# Reading a minibinder interface on a halobacterial ASCH domain

The target was an ASCH domain-containing protein from Halobacteria, and the binder a helical minibinder of 75 residues. Every structure and every effect on binding described here came from computation, not experiment.

Target sequence: MSESDPADASANDPADLLPNDRVKQAALSGDVTQLHRGNRYGEEGDTFDIDGVTFELTEVTERKLGDMTDEDAKREGSPSLAAYKERMVEAHGGNFEWDDDADVVRHQFARVE

Starting design: SLSPEEYLHKVEAEYMREGGVSDYDPLDFEGMVEMARENPEFYELLKRELPGLPAKERLRTALEIYKEFRRAQQQ

The predicted pose of the binder on its target:
């Protein structure tokens, strides 16, 4: 898999880190506590709201996609890295190719009390 | 008729078939599919605008439109 828009990572809004309602609900329930994106959506300490609940970016780390582990996949709602990859393939109708060298950004977040 | 997901999977498949490089964020694509399911104005805009473009330009144009709609929803 290739990296996304390389030219303007700082233009993204932390509110857009979570791309759909399924992931937003998983963050609210505590089942998802991080997400890898092709661009940076904010800096450590930035906040965003889901349904009136405030979350904070606790760590933001630039990595390669091949650095993902089973533990990363579990924090993102999959039972393993293999399952994570299978979900990506299915979500794209088979038009997804995993590229270990792709640039990604891991965003970890926690609910603010 | 095609669902928004089936339509956009075909747009992605055409992009790859035409030699497109997979250098976009796959979660932007997934967000775009969900927006097309939930927002008929967005989906109808894509169906109106994309066929007039070369097949290899459709996906990136769709993602650009998606990002614009996403930003507008944050207003």

The binder's first helix sat against target H92 and N95, using H9 and E12. Binder D25 and D28, around the start of helix 2, formed salt bridges with target R37. Between them, P26 rested on target M88 and F96, and L27 on target L35 and R37. Further along, binder E30 paired with target R87, while R70 and Q74 in helix 4 reached target D16.

Each design changed the binder and was compared with the template, the best design so far, initially the starting one.

## 1. E18A and L27Q

Binder E18 had no lasting target contact, while L27 lay against target L35 and R37. The pair was predicted to impair binding severely. Q27 hydrogen-bonded to target Y84 and the H36 backbone but left L35. Polar bonds may have been a poor substitute for hydrophobic packing, though E18A could also have contributed.

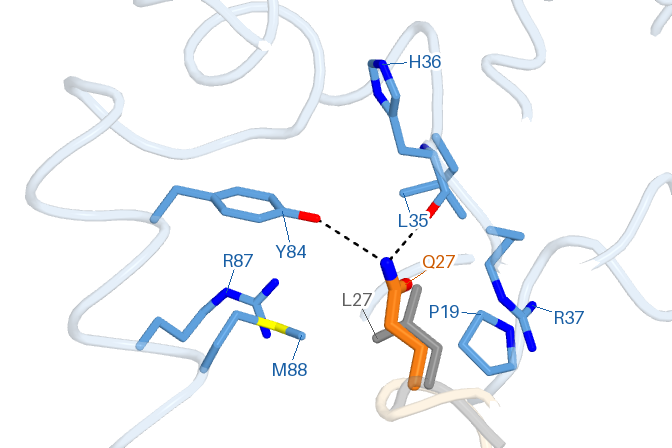
L27Q near target L35, H36, R37 and Y84, with the old side chain gray, the new one orange and target residues blue. Throughout, dashed lines are the polar contacts of just the one model drawn; the text follows the consensus of the predictions, so the two can differ.

## 2. A13S and Y24G

Binder A13 grazed target N95, and Y24, in the loop, made no steady contact. These changes were predicted to be very harmful, and no reliable pose emerged. Lost contacts did not explain this; glycine may have loosened the loop, or serine weakened helix 1.

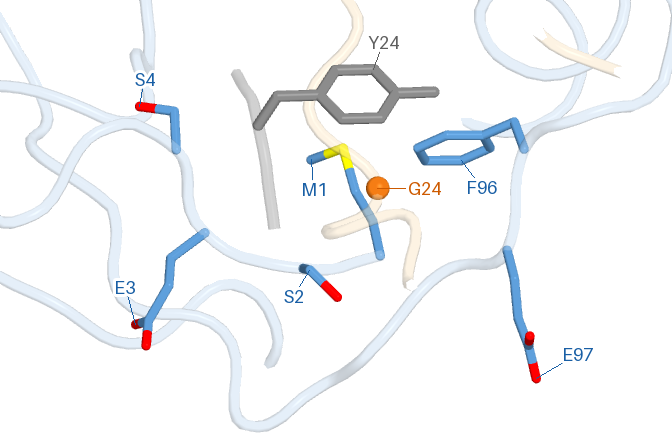
Y24G, overlaid on the template's pose, near target F96 and E97.

## 3. S22Q and E34D

Binder S22 had no stable partner, and E34 leaned on target N20. Together the changes were predicted to improve binding, and this design became the template. Q22 reached target F96 and E97, hydrogen-bonding to the E97 backbone, while the shorter D34 added a hydrogen bond to N20. Either better-matched length could have helped.

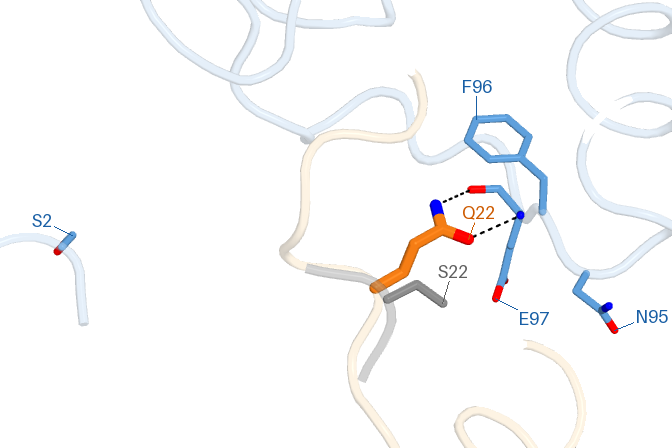
S22Q beside target N95, F96 and E97.

## 4. P26E and D28Q

Binder P26 lay on target M88 and F96, its backbone bonded to H92; D28 engaged target R37 and Y41. A large loss of binding was predicted, with no dependable pose. Placing a charge against a hydrophobic patch and removing a salt bridge were both plausible causes.

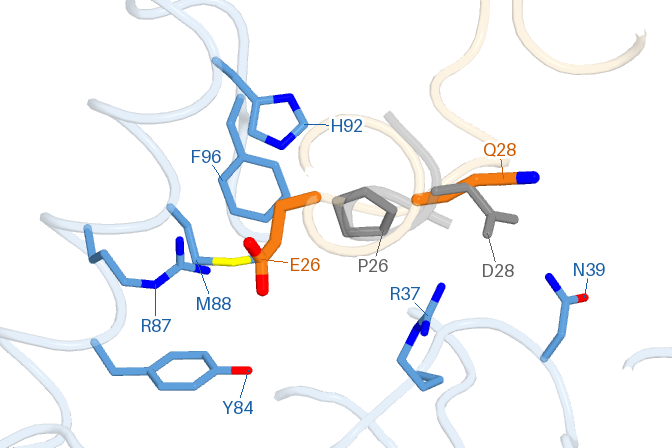
P26E and D28Q, overlaid on the template's pose, with target R37, M88, H92 and F96.

## 5. F29Y, R60K and Q74R

Binder F29 touched target H92, R60 had no steady partner, and Q74 hydrogen-bonded to target D16. The combination was predicted to be helpful, and all three changes entered the template. Y29 stayed on H92 and K60 remained unengaged, but R74 packed against target D13 and D16 and formed a salt bridge with the latter. Positive charge probably suited this acidic patch, although the change was not tested alone.

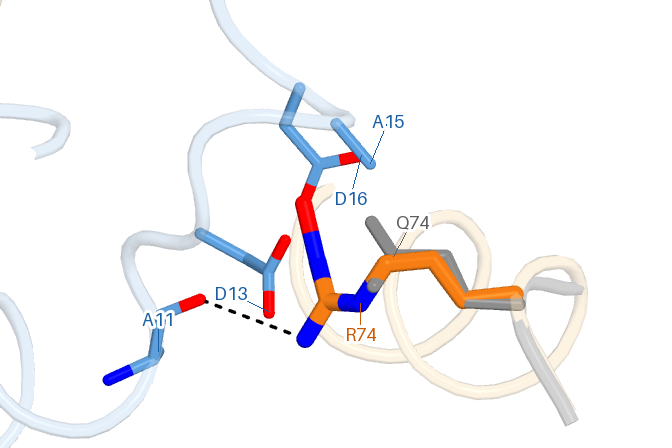
Q74R facing target D13 and D16.

## 6. M16A, Y29F and R74Q

Binder M16 brushed target N95, Y29 rested on target H92, and R74 paired with target D16. This partial reversal was predicted to impair binding. F29 still met H92 and A16 lost its faint contact, while Q74 held D16 by a hydrogen bond only. The missing salt bridge was a likely contributor.

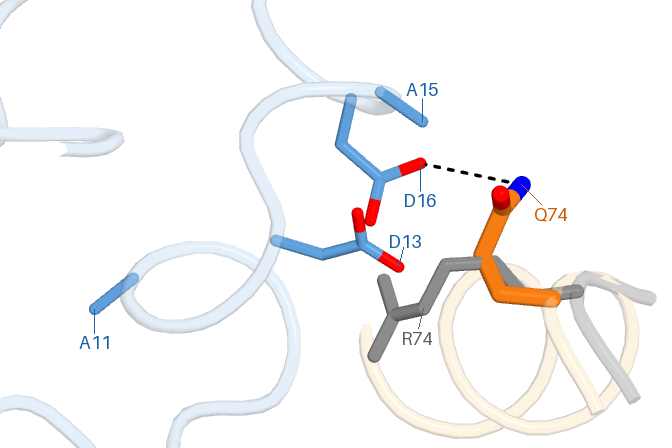
R74Q beside target D13 and D16.

## 7. E12Q, Q22P and D25E

Binder E12 contacted target H92 and N95, Q22 target F96 and E97, and D25 target R37 and G38. Predicted binding was essentially unchanged, so the template stayed. Q12 lost H92 and P22 disengaged, but E25 kept the R37 salt bridge and added hydrogen bonds to target N39 and Y41. Gains and losses may have cancelled.

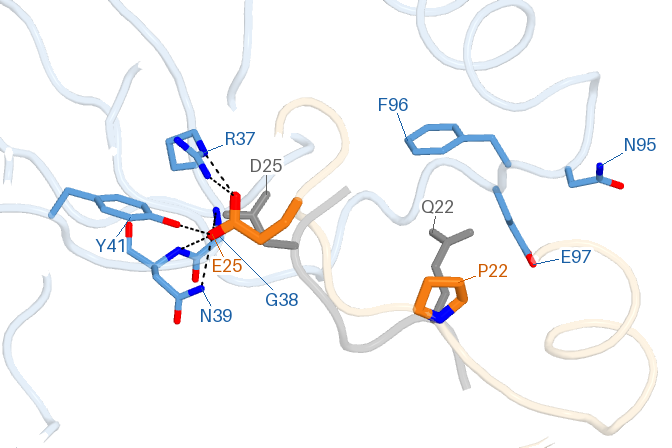
D25E and Q22P with target R37, N39, Y41, F96 and E97.

## 8. Y29L and R70I

Binder Y29 touched target H92, while R70 formed a salt bridge with target D16 and a hydrogen bond to Y41. The result was predicted to be very harmful. L29 still packed on H92, and I70 on D16, but isoleucine could make neither polar interaction. Losing the charge seemed a likely cause, with the lost aromatic ring another candidate.

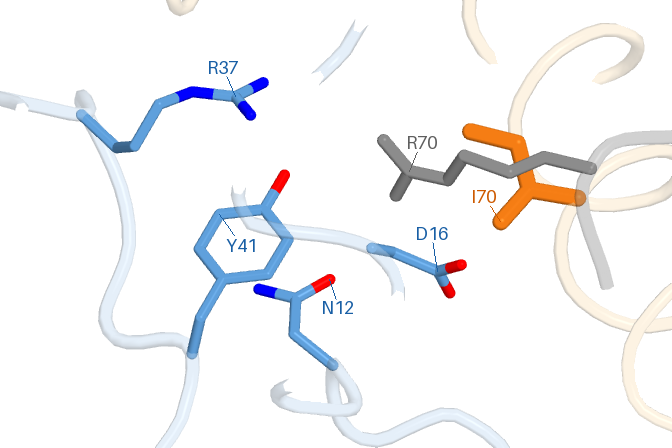
R70I among target D16, R37 and Y41.

## 9. H9F, D25A and E30A

Binder H9 packed on target H92 and G93 and bonded to the G93 backbone. D25 and E30 paired with target R37 and R87, respectively. The changes were predicted to impair binding greatly, leaving no trustworthy pose. Stripping polar groups from separate parts of the interface probably cost too much, but their shares could not be separated.

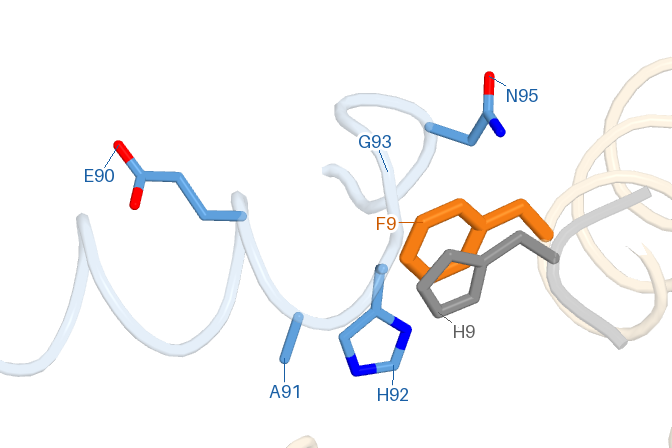
H9F near target H92, G93 and N95.

## 10. Y66R and R70K

Binder Y66 skimmed target P19, and R70 engaged target D16 and Y41. These changes were predicted to be harmless but no improvement, and were not kept. R66 remained marginal, while K70 gave up Y41 and preserved the D16 salt bridge. Set beside the isoleucine result, this suggested that positive charge mattered more than arginine's shape.

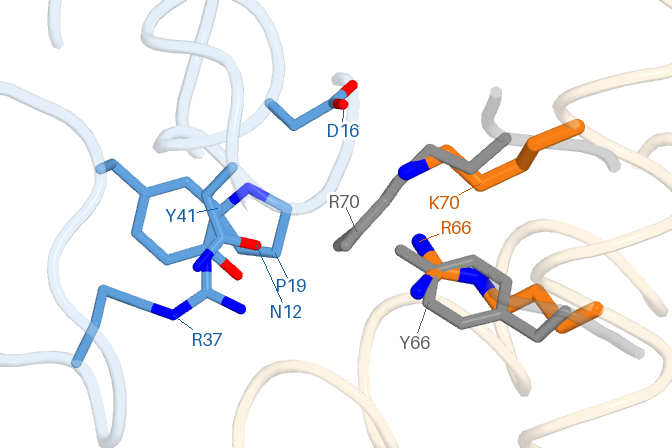
R70K and Y66R near target D16, P19 and Y41.

## 11. E12D and Q22A

Binder E12 hydrogen-bonded to target H92 and touched N95; Q22 lay along target F96 and E97. Shortening both was predicted to impair binding sharply. D12 reached only N95, and A22 held nothing steadily. Similar losses had been tolerated in design 7, perhaps because E25 compensated there.

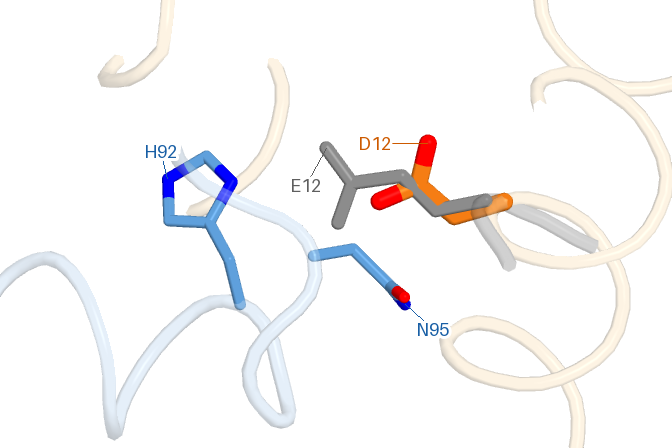
E12D beside target H92 and N95.

## 12. L27I and G31D

Binder L27 sat on target L35 and R37, and G31 barely met target P19. The pair was predicted to be harmful. I27 left L35 for target P19 and M88 while keeping R37, and D31 pressed on P19. Binder D28 and D34 lost hydrogen bonds, suggesting that the branched isoleucine or the added aspartate disturbed the seating of helix 2.

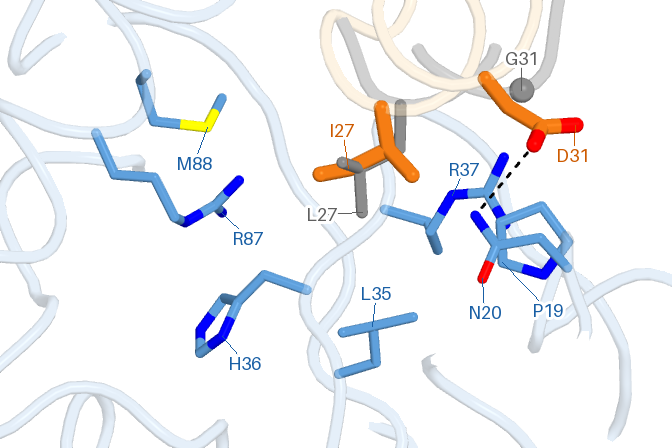
L27I and G31D with target P19, L35, R37 and M88.

## 13. L27K and P51A

Binder L27 contacted target L35 and R37, whereas P51, in helix 3, had no regular partner. Predicted binding fell steeply, and no convincing pose was found. Lysine would have brought positive charge close to target R37 and R87, although an effect of P51A on the fold remained possible.

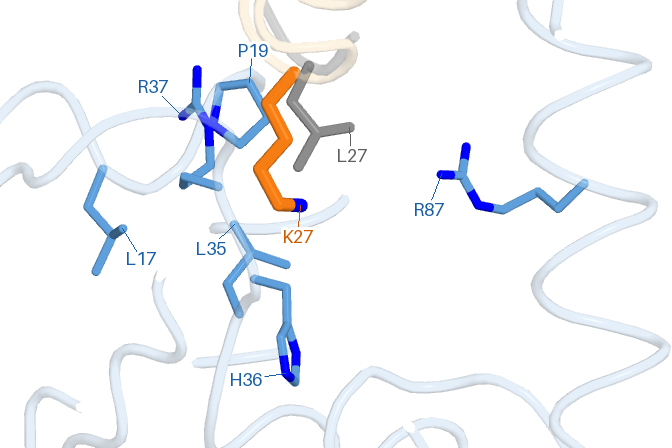
L27K, overlaid on the template's pose, near target L35, R37 and R87.

## 14. L27E and R71A

Here binder L27, the partner of target L35 and R37, changed along with R71, which grazed target A11. This was predicted to impair binding. E27 gained a salt bridge with target R87 but lost L35, and A71 disengaged. Even a complementary charge apparently did not replace leucine's fit.

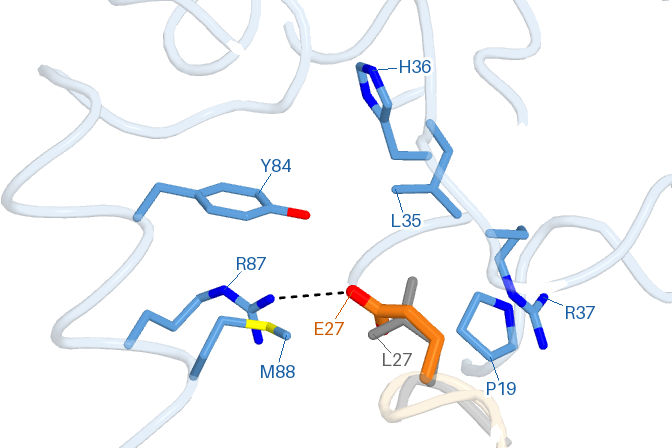
L27E among target L35, R37 and R87.

## 15. H9Q, M16I and L27Q

Binder H9 met target H92, G93 and N95, M16 brushed N95, and L27 packed on target L35 and R37. The three changes were predicted to be harmful. Q9 lost the hydrogen bond to G93, and I16 stayed peripheral. Q27 again bonded to the target's H36 backbone and abandoned L35, a loss that probably contributed in both glutamine designs.

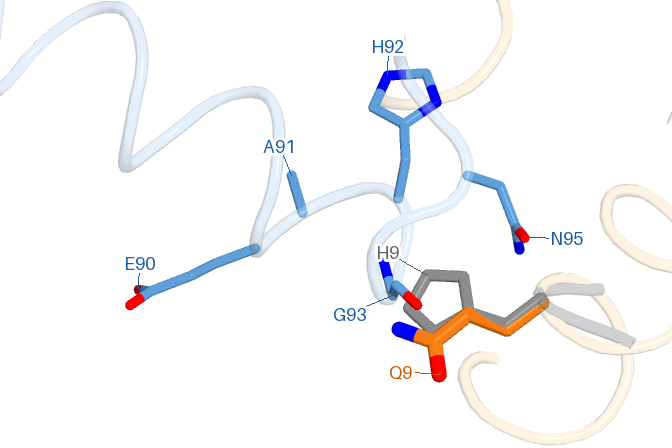
H9Q beside target H92, G93 and N95.

## 16. P26N and R74N

Binder P26 rested on target M88 and F96, and R74 paired with target D16. The design was predicted to impair binding heavily, and its pose shifted. N26 retained the packing partners, while N74 offered D16 only a hydrogen bond. Losing proline's rigidity may have compounded the loss of charge.

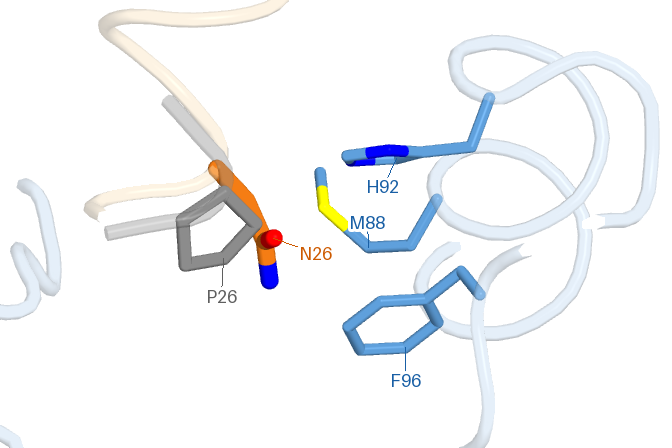
P26N against target M88, H92 and F96.

## 17. A13Q and P26G

Binder A13 lightly touched target N95, while P26 covered target M88 and F96. The changes were predicted to be very harmful. Q13 found no steady partner, and G26 only grazed target H92. Glycine likely removed both the hydrophobic contact and the backbone restraint at the start of helix 2.

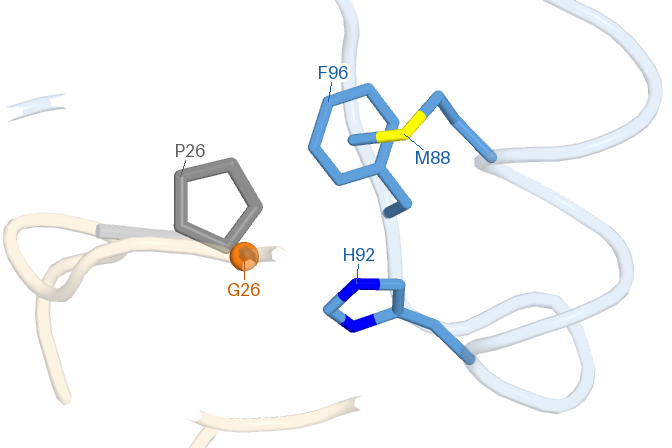
P26G near target M88, H92 and F96.

## 18. Q22S, D34E and R74Q

Binder Q22 contacted target F96 and E97, D34 bonded to target N20, and R74 paired with target D16. Restoring the starting residues was predicted to impair binding. S22 bonded to the E97 backbone without packing, E34 exchanged its N20 bond for one to the target's D21 backbone, and Q74 lacked the salt bridge. This supported the earlier changes as a group.

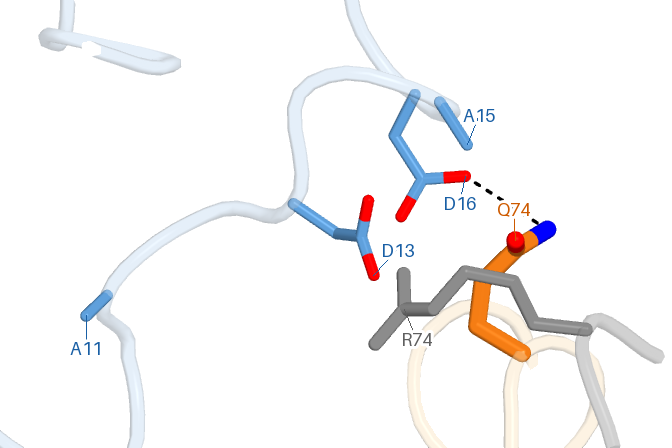
R74Q with target A11, D13, A15 and D16.

## What the predictions favor

The best design was design 5, carrying S22Q, F29Y, R60K, E34D and Q74R. It had a confidently modelled interface and was predicted to bind far better than the start.

Final design: SLSPEEYLHKVEAEYMREGGVQDYDPLDYEGMVDMARENPEFYELLKRELPGLPAKERLKTALEIYKEFRRAQRQ

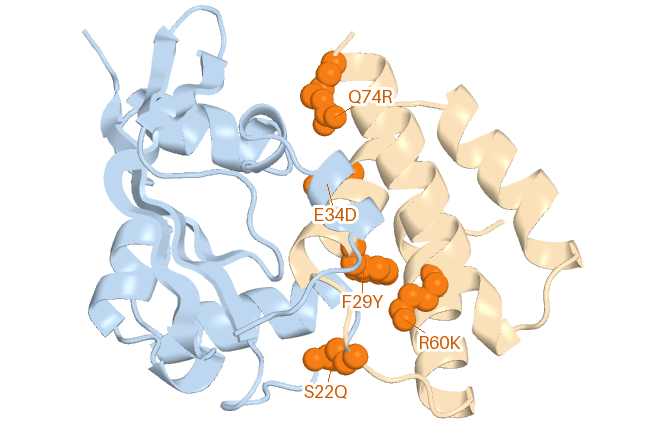
The final complex, with the target pale blue, the binder pale orange and side chains that differ from the start as orange spheres.

Because changes always came in groups, preferences at single positions remain inferences. At the center, the predictions favor a rigid proline at binder position 26 against target M88 and F96, and leucine at 27 against target L35. Around these, they favor acids at binder 25, 28 and 30, facing target R37 and R87. Helix 4 is best given positive charge toward target D16: arginine or lysine at 70, and arginine at 74.

At the edges, the favored design has histidine at 9, glutamate at 12 and an aromatic ring at 29 around target H92, glutamine at 22 reaching target F96 and E97, and aspartate at 34 meeting target N20. The predictions argue against polar or charged residues at 26 and 27, glycine at 24 or 26, shortening both 12 and 22, and neutralizing the salt bridges.